# Editing an antibody Fv against a PemK/MazF family toxin

The target, a type II toxin-antitoxin system PemK/MazF family toxin from a candidate division KSB1 bacterium: MRRGEIVLAVLPFTDLSEQKHRPALIVSSDSRIGDDVLVAFVTSYHGQVVFSTEVLLLDSDADFSQTRLKRSSVIKADKLFTIHKDLILGKIGTLSQHLMQQVDQCLRLALEL

The starting Fv: VH: EVQLVESGGGLVQPGGSLRLSCAASGFTISEYLMSWVRQAPGKGLEWVSVIFLDGETYYADSVKGRFTISRHNSKNTLYLQMNSLRAEDTAVYYCARMKSGGFVWGQGTTVTVSS VL: DIVMTQSPSFLSASVGDRVTITCRASQGLEYDLVAWYQQKPGKAPKLLIYAASELESGVPSRFSGSGSGTEFTLTISSLQPEDFATYYCQQVVNIEHTTFGQGTKLEIK

Folding the sequences together gives this model.
């Protein structure tokens, strides 16, 4: 599991969804020692307002297919969770370097760095 | 070291009840997804039940309404309460923990349902 | 439920042979989250492969997995005497109703 990978994970919180597992983006450093990873939420895009701390990923974007997400999505760099690696069911896709650079900027903005 | 030790298997008559235990060591069971899987003699693996970190439970259709998965966190022990047992419930029952998209298993305990 | 169907059900091969076991899902899996297990007689199953192609720690590199959608394979590149076992696939996409293949028994000639 590496930074920039999209994984299917069993997350400890639900946002009124009945699903027990959902996509998440690994944002923790690859040099991290231990059994935890830091992930950012990935949610479906339905035309809602996308904030400056979020990255919109349209299913029409050239970079979309390598993510293997099912629909247009929003990467929420301000919704971060630490989860144990054993709660990750597996890698489902990868964010392009281009999109990951956008996520990096959103993370800096969310944390005022 | 991660270890799972099942116990409580035995011979029981149809319609009877039995409770299986799985003692876990090397990890805290409430922090992981835990499951029961069974294997009838000479047959393949059949998923039975799962309990999630938040305590929500799911069951295979073949056992729904008859079996109950639970845990006792201070004892670090997983349970399977089996009621209204049938001959087709005869199997080795394995305790399993989720690990990175697959299960790690105990050695199993044998349940025989016979007149 | 997603039915996982393995083929062949029984396989006989010689030491050094390349062996391939196939697992087919009854519907396309949204994600390629398939695990493979080895089970020897009288023993619990042992995880070999997760997420279709990821090798579990401590598993020999002669084991590999691949596949996507409806079809997944386990390959043993050079069969060894200790590889006599029954092999199972499992879909983990729907973890609240996970299912296993019926098994493939591998015999070494």
């Amino acid at each position: 599991m590496r930074r920039g990978e999209i994984v299917l994970a069993v997350l400890p919180f639900t946002d009124l969804s009945e699903q027990k597992h959902r996509p998440a983006l690994i944002v923790s450093s690859d040099s991290r020692i231990g059994d935890d990873v830091l992930v950012a939420f990935v949610t479906s895009y339905h035309g809602q307002v996308v904030f400056s701390t979020e990255v919109l990923l349209l299913d029409s974007d050239a970079d979309f297919s390598q993510t293997r997400l099912k629909r247009s999505s929003v990467i929420k760099a301000d919704k971060l969770f630490t989860i144990h690696k054993d709660l990750i069911l597996g890698k489902i896709g990868t964010l392009s370097q281009h999109l990951m650079q956008q996520v990096d900027q959103c993370l800096r903005l969310a944390l005022e760095l | 070291e991660v270890q799972l030790v099942e116990s409580g298997g035995g011979l029981v008559q149809p319609g009877g009840s039995l409770r299986l235990s799985c003692a876990a060591s090397g990890f805290t069971i409430s922090e992981y997804l835990m499951s029961w899987v069974r294997q009838a003699p000479g047959k393949g693996l059949e998923w039975v039940s799962v309990i999630f970190l938040d305590g929500e439970t799911y069951y295979a259709d073949s056992v729904k309404g008859r079996f109950t998965i639970s845990r006792h966190n201070s004892k670090n022990t997983l349970y399977l309460q089996m009621n209204s047992l049938r001959a087709e419930d005869t199997a080795v029952y394995y305790c399993a923990r989720m690990k990175s998209g697959g299960f790690v298993w105990g050695q199993g305990t044998t349940v025989t349902v016979s007149s | 439920d997603i039915v996982m169907t393995q083929s062949p059900s029984f396989l006989s091969a010689s030491v050094g042979d390349r062996v391939t076991i196939t697992c087919r899902a009854s519907q396309g899996l949204e994600y390629d989250l398939v695990a493979w297990y080895q089970q020897k007689p009288g023993k619990a199953p042992k995880l070999l492969i997760y997420a279709a192609s990821e090798l579990e720690s401590g598993v020999p590199s002669r084991f590999s997995g691949s596949g996507s959608g409806t079809e997944f394979t386990l390959t043993i590149s050079s069969l060894q005497p200790e590889d006599f076992a029954t092999y199972y696939c499992q879909q983990v996409v729907n973890i609240e109703h996970t299912t296993f293949g019926q098994g493939t028994k591998l015999e070494i000639k």

The site combined a hydrophobic patch (target L8, V10, L87, L89 and I92) with polar and charged residues, including target K20, H21, R68, K70, H84 and D86. Initially, VH CDR-H2 faced target K20, VH CDR-H3 met target D86, and VL CDR-L1 lay against target L8 and I92. Numbering is sequential along each chain and follows no antibody scheme.

All structures and binding effects here came from computation, not experiment. Each variant was built on and compared with the template, the best design up to that point.

1. VL D32T gave a predicted loss. This CDR-L1 aspartate had formed a salt bridge with target R68, which neutral threonine cannot do. Losing the charge pair was a plausible cause, although the variant could not be placed reliably on the target. The aspartate stayed.

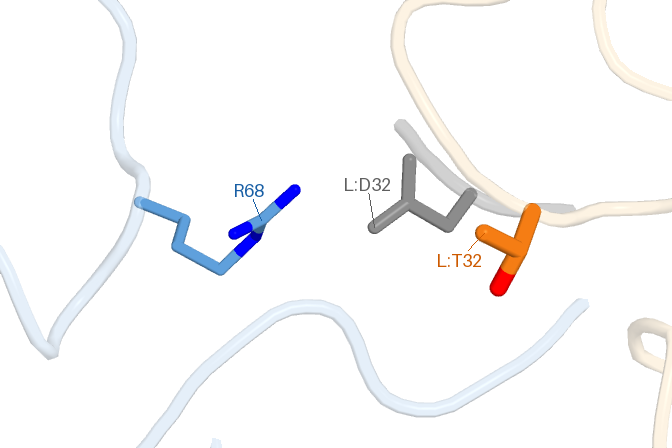
VL D32T beside target R68, with the old side chain in gray, the new one in orange and the target in blue. Only one of the repeated predictions is pictured each time, with dashes for its possible hydrogen bonds; the text follows the consensus of the predictions, so the two can differ.

2. For VH L33F + F52N + L53I + R97Y, the predicted effect was strongly negative. In the template, VH L33 grazed target V10, VH F52 lay against target V10 and K20, VH L53 touched target L87, and VH R97 formed a salt bridge with target D86. The set thus disturbed both nonpolar packing and charge pairing. It yielded no dependable structure and was discarded, with no single edit identifiable as the cause.

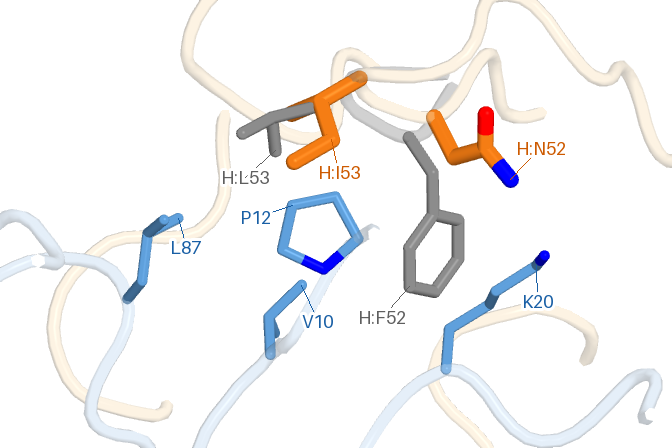
VH L53I and F52N with target V10, P12, K20 and L87.

3. VH L33D produced a large predicted loss and was dropped. The CDR-H1 leucine had only brushed target V10, and the new binding geometry was uncertain, so contacts explained little. A carboxylate may have been costly near the hydrophobic patch, or leucine may have supported the neighboring loops.

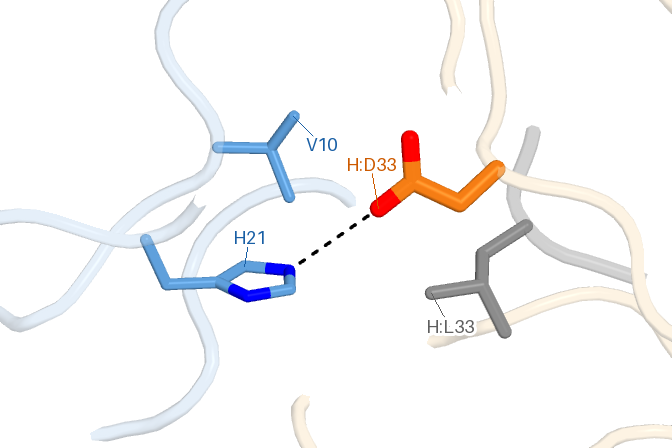
VH L33D with target V10 and H21.

4. VH F52V had a strongly negative predicted effect. The CDR-H2 phenylalanine had rested against target V10 and K20; an aromatic ring suits both valine and the hydrocarbon stretch of lysine. No trustworthy complex emerged, but valine was probably too short to span that surface. Phenylalanine was retained.

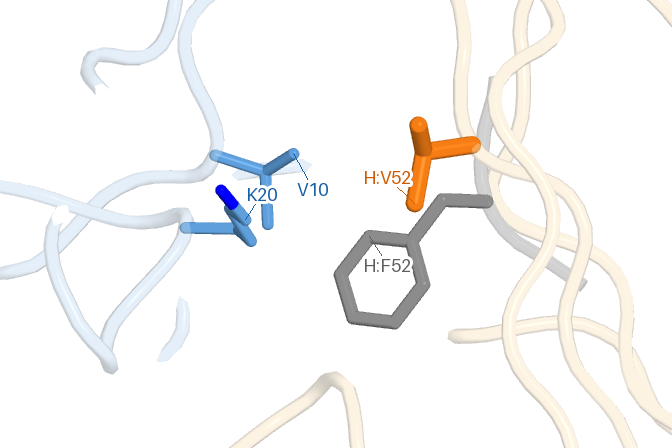
VH F52V with target V10 and K20.

5. VL V93I left predicted binding essentially unchanged. Both residues hydrogen-bonded to target H21 through the CDR-L3 backbone. Such a bond need not depend on side-chain size, which may be why an extra carbon made little difference. The template kept valine.

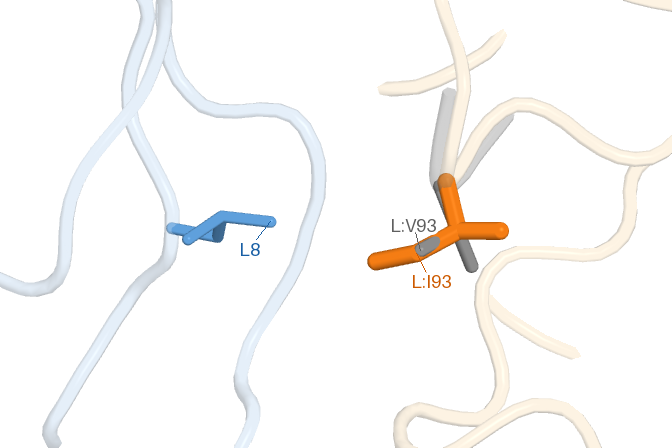
VL V93I with target L8.

6. VH Y32I brought a predicted gain and entered the template. The CDR-H1 tyrosine had hydrogen-bonded to target H84 and packed against target H84 and D86, whereas isoleucine kept only the H84 packing. Fewer contacts did not explain the gain. One possibility was that the hydroxyl cost more to strip of water than its hydrogen bond repaid.

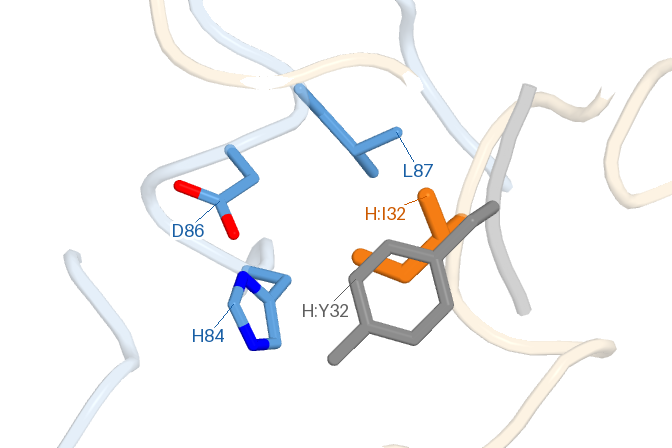
VH Y32I with target H84, D86 and L87.

7. The predicted effect of VL I95L was positive, and the edit was carried forward. This CDR-L3 position exchanged packing against target H21 for target L89, suggesting that leucine's branching reached the hydrophobic patch more easily. VH also adjusted: VH I32 met target L87, VH M98 met target V10, and VH Y58 hydrogen-bonded to target K20. Meanwhile, target K20 lost its salt bridge with VH D54 and its packing with VH E56, and the backbone bond between VH G101 and target I88 disappeared.

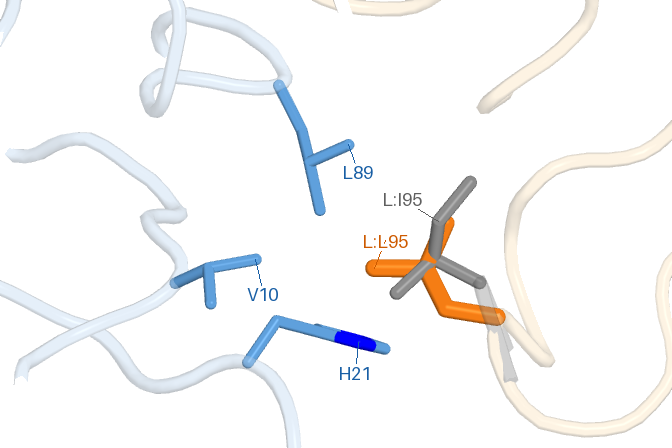
VL I95L with target V10, H21 and L89.

8. VH I32F + VH S100T + VL E30S + VL E96K gave a predicted gain and became the template. VH F32 kept target H84 and traded target L87 for D86. In CDR-H3, VH T100 retained serine's backbone bond to target D86 and added hydrogen bonds to that residue and the target K85 backbone. VL S30 largely gave up glutamate's packing against target K70. Where VL E96 had skimmed target K20, lysine packed against target E18 and K20 and bonded to the E18 backbone, perhaps helped by that residue's negative charge. Elsewhere, VH G101 regained target I88, VL V92 reached target L89, and VH Y58 lost its bond to target K20. The credit belonged to the set as a whole.

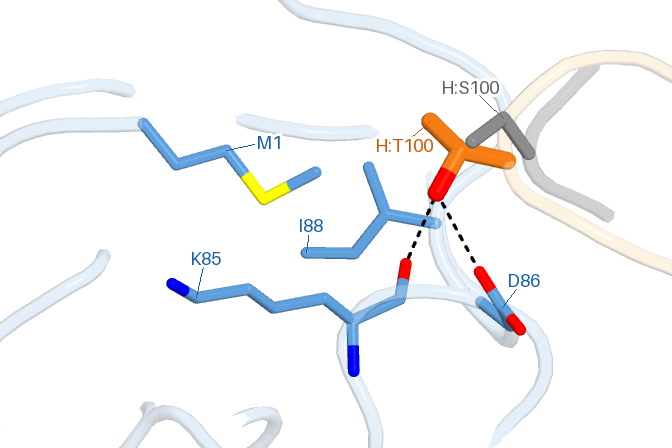
VH S100T with target M1, K85, D86 and I88.

9. VL L95M was about neutral in the predictions, so leucine stayed. Methionine, also nonpolar, preserved the packing against target H21 and L89 and bonded to H21 through its backbone. Some packing appeared elsewhere, but the bond from VL V93 to target H21 and the backbone pairing of VH T100 with target D86 were lost. These changes may have cancelled out.

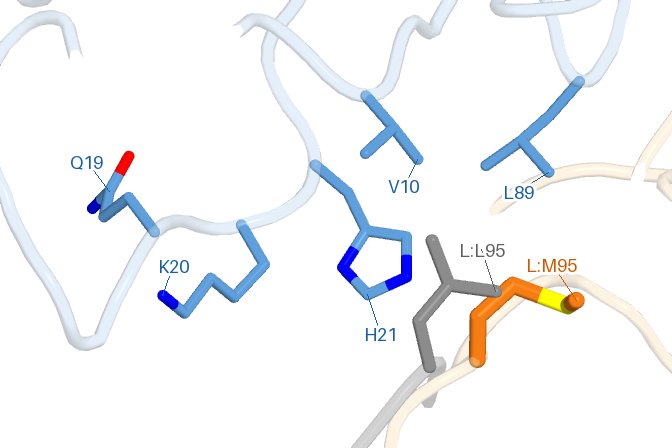
VL L95M with target V10, Q19, K20, H21 and L89.

10. VH F52L + VH M98K + VL Y31L + VL Y50L led to a large predicted loss and was set aside. The edits removed the rings of VH F52 from target K20, VL Y31 from target L8, R68, K70 and I92, and VL Y50 from the edge of target L89. They also put a charge where VH M98 had covered target V10, L87 and L89. Any of these could have hurt, and the modelled complex was too uncertain to interpret.

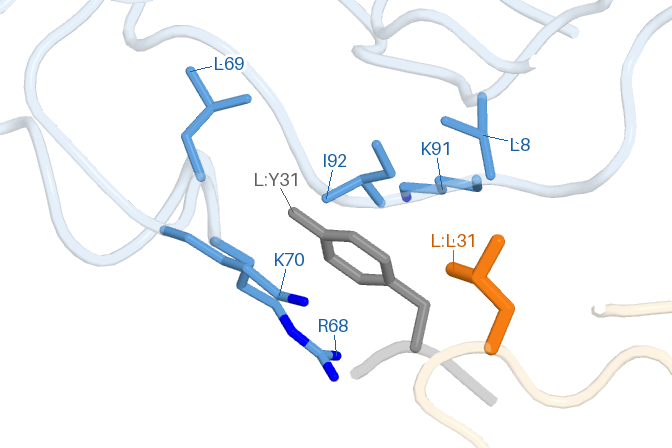
VL Y31L with target L8, R68, L69, K70, K91 and I92.

11. With VL Y50A, the predicted effect was negative. This framework tyrosine had made only marginal contact with target L89, and alanine made no lasting contact. VL V92 also left target L89, and VH T100 lost a backbone bond to target D86. The tyrosine, which was kept, may therefore have braced the binding loops.

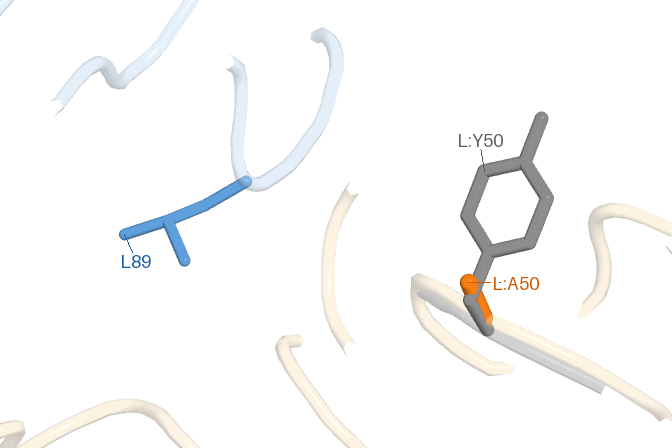
VL Y50A with target L89.

12. VH L53Y + VH E56D + VL L95T + VL K96N caused a large predicted loss and was not adopted. VH Y53 kept leucine's contacts with target P12 and L87, adding packing and hydrogen bonds at target V10 and L11. VH D56 preserved the salt bridge to target K20, and VL T95 replaced packing against target H21 with a hydrogen bond. However, VL N96 retained only a faint touch on target E18, VH M98 left target V10 and L87, and VH T100 lost a backbone bond to target D86. The new polar contacts apparently could not repay these losses, though no edit was isolated.

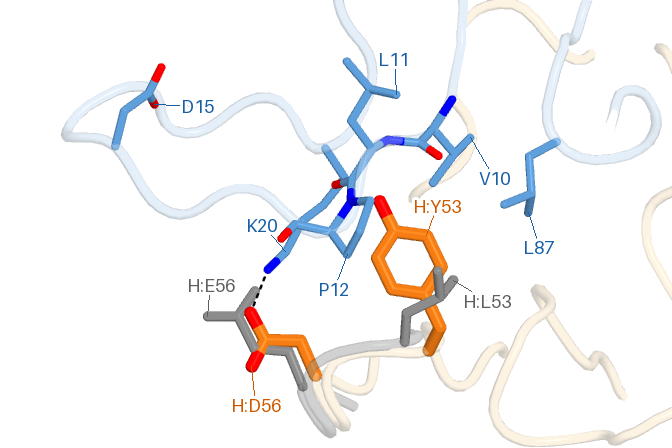
VH L53Y and E56D with target V10, L11, P12, D15, K20 and L87.

13. VH F32Y, a return to the starting residue, had a negative predicted effect. Both rings packed against target H84 and D86, but the hydroxyl found no hydrogen bond to the target, and VL V92 lost target L89. Together with variant 6, this suggested a preference for a fully nonpolar side chain here. Phenylalanine remained.

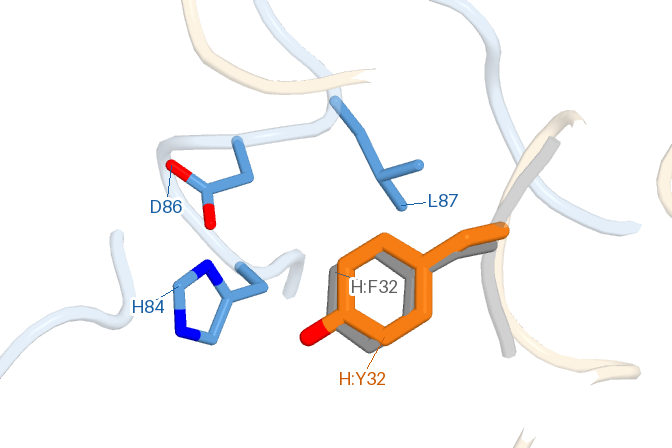
VH F32Y with target H84, D86 and L87.

14. VL Y31T resulted in a large predicted loss. The CDR-L1 tyrosine had spanned target L8, R68, K70 and I92 and hydrogen-bonded to the R68 backbone; threonine reached only target L8. Backbone bonds from VH T100 and G101 to target D86 and I88 also vanished, suggesting that the ring helped seat the whole Fv. The template was unchanged.

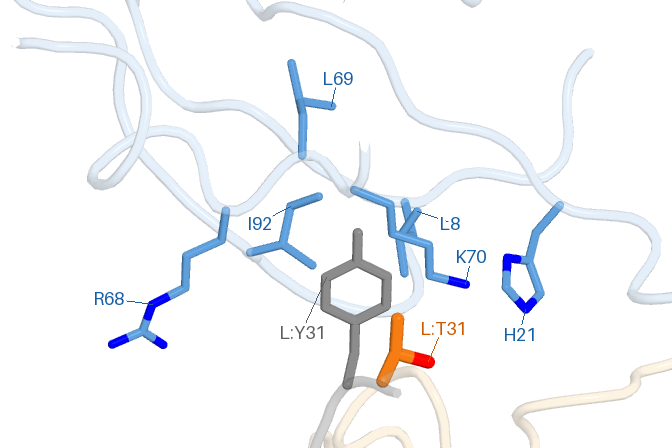
VL Y31T with target L8, H21, R68, L69, K70 and I92.

15. VH E31L came out as a predicted loss and was left behind. Glutamate and leucine alike only grazed target L87 from CDR-H1, so the contacts offered no explanation. Leucine may simply have added exposed hydrophobic surface with little to pack against.

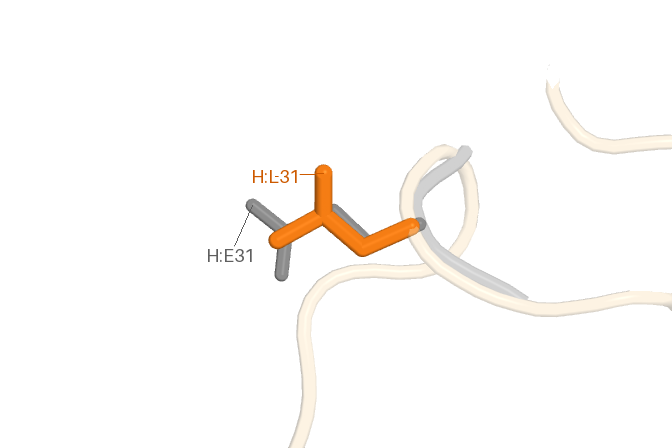
VH E31L, with no target residue near enough to be drawn.

16. For VL Y31Q, the predicted effect was strongly negative, and tyrosine again stayed. Glutamine is longer than threonine and can form hydrogen bonds, yet it too held only target L8, losing target R68, K70 and I92. VH CDR-H3 also shed bonds to target K85, D86 and I88. A flexible amide seemed a poor substitute for a broad ring with a hydroxyl at its tip.

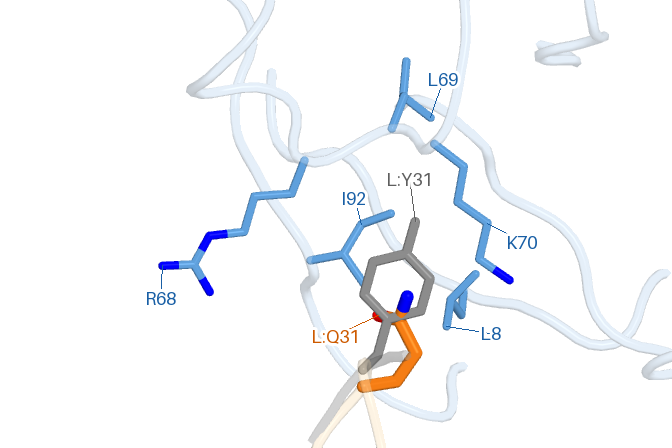
VL Y31Q with target L8, R68, L69, K70 and I92.

17. VL A51P yielded a predicted loss. The CDR-L2 alanine had lightly touched target L89 and G90, while proline brushed only L89. VL L95 gained a backbone bond to target Q19, but VH T100 and G101 lost bonds to target K85, D86 and I88. Proline's constrained backbone may have shifted how the Fv sat, and alanine was retained.

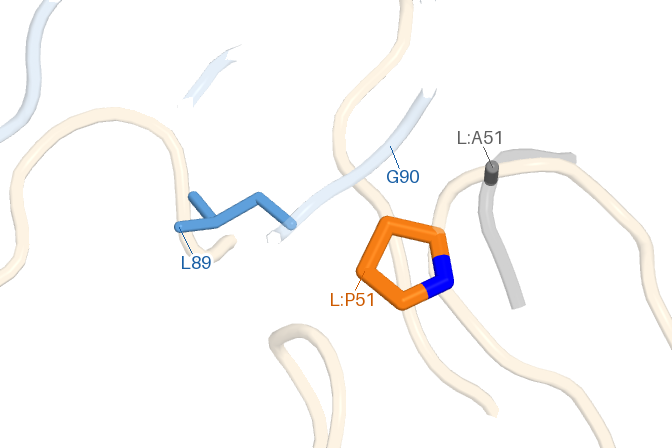
VL A51P with target L89 and G90.

18. VL Y50K had a negative predicted effect and was not kept. Like alanine, lysine lost tyrosine's faint contact with target L89 and found no stable replacement. VL V92 again left target L89, and VH G101 lost its bond to target I88. This fitted a supporting role for the ring that a long, charged chain could not fill.

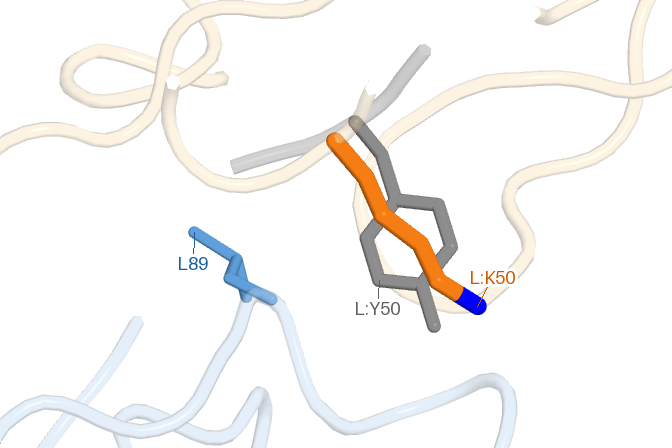
VL Y50K with target L89.

The best design was variant 8, which included the changes accumulated through variants 6 and 7. Relative to the start, it carried VH Y32F + S100T and VL E30S + I95L + E96K, with a large predicted gain and a confidently modelled interface.

Its sequence: VH: EVQLVESGGGLVQPGGSLRLSCAASGFTISEFLMSWVRQAPGKGLEWVSVIFLDGETYYADSVKGRFTISRHNSKNTLYLQMNSLRAEDTAVYYCARMKTGGFVWGQGTTVTVSS VL: DIVMTQSPSFLSASVGDRVTITCRASQGLSYDLVAWYQQKPGKAPKLLIYAASELESGVPSRFSGSGSGTEFTLTISSLQPEDFATYYCQQVVNLKHTTFGQGTKLEIK

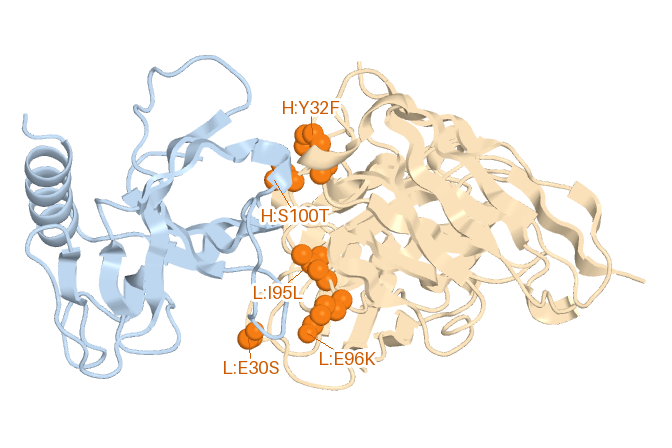
The final complex, with the target in pale blue, the Fv in pale orange and side chains that differ from the start as orange spheres.

Against this target, the predictions favored aromatic side chains at VL 31 and VH 52: tyrosine to span target L8, R68, K70 and I92, and phenylalanine to lie against target K20. They also favored nonpolar residues at VH 32 (phenylalanine or isoleucine, beside target H84) and VL 95 (leucine or methionine, against target H21 and L89). In the best model, VH L53, VH M98, VL L33 and VL V92 covered more of the hydrophobic patch.

The favored polar arrangement centered on target D86, with a salt bridge from VH R97 and hydrogen bonds from VH T100, while VH G101 paired with the nearby target I88 backbone. Acidic VH E56 met target K20, and basic VL K96 met target E18, although none of these positions was edited alone.

The predictions argued against shrinking the rings at VL 31 and VH 52, adding a hydroxyl to VH F32, or placing aspartate at VH 33, leucine at VH 31 or proline at VL 51. They also favored keeping VL D32 and VL Y50, even though neither was a main contact in the final model.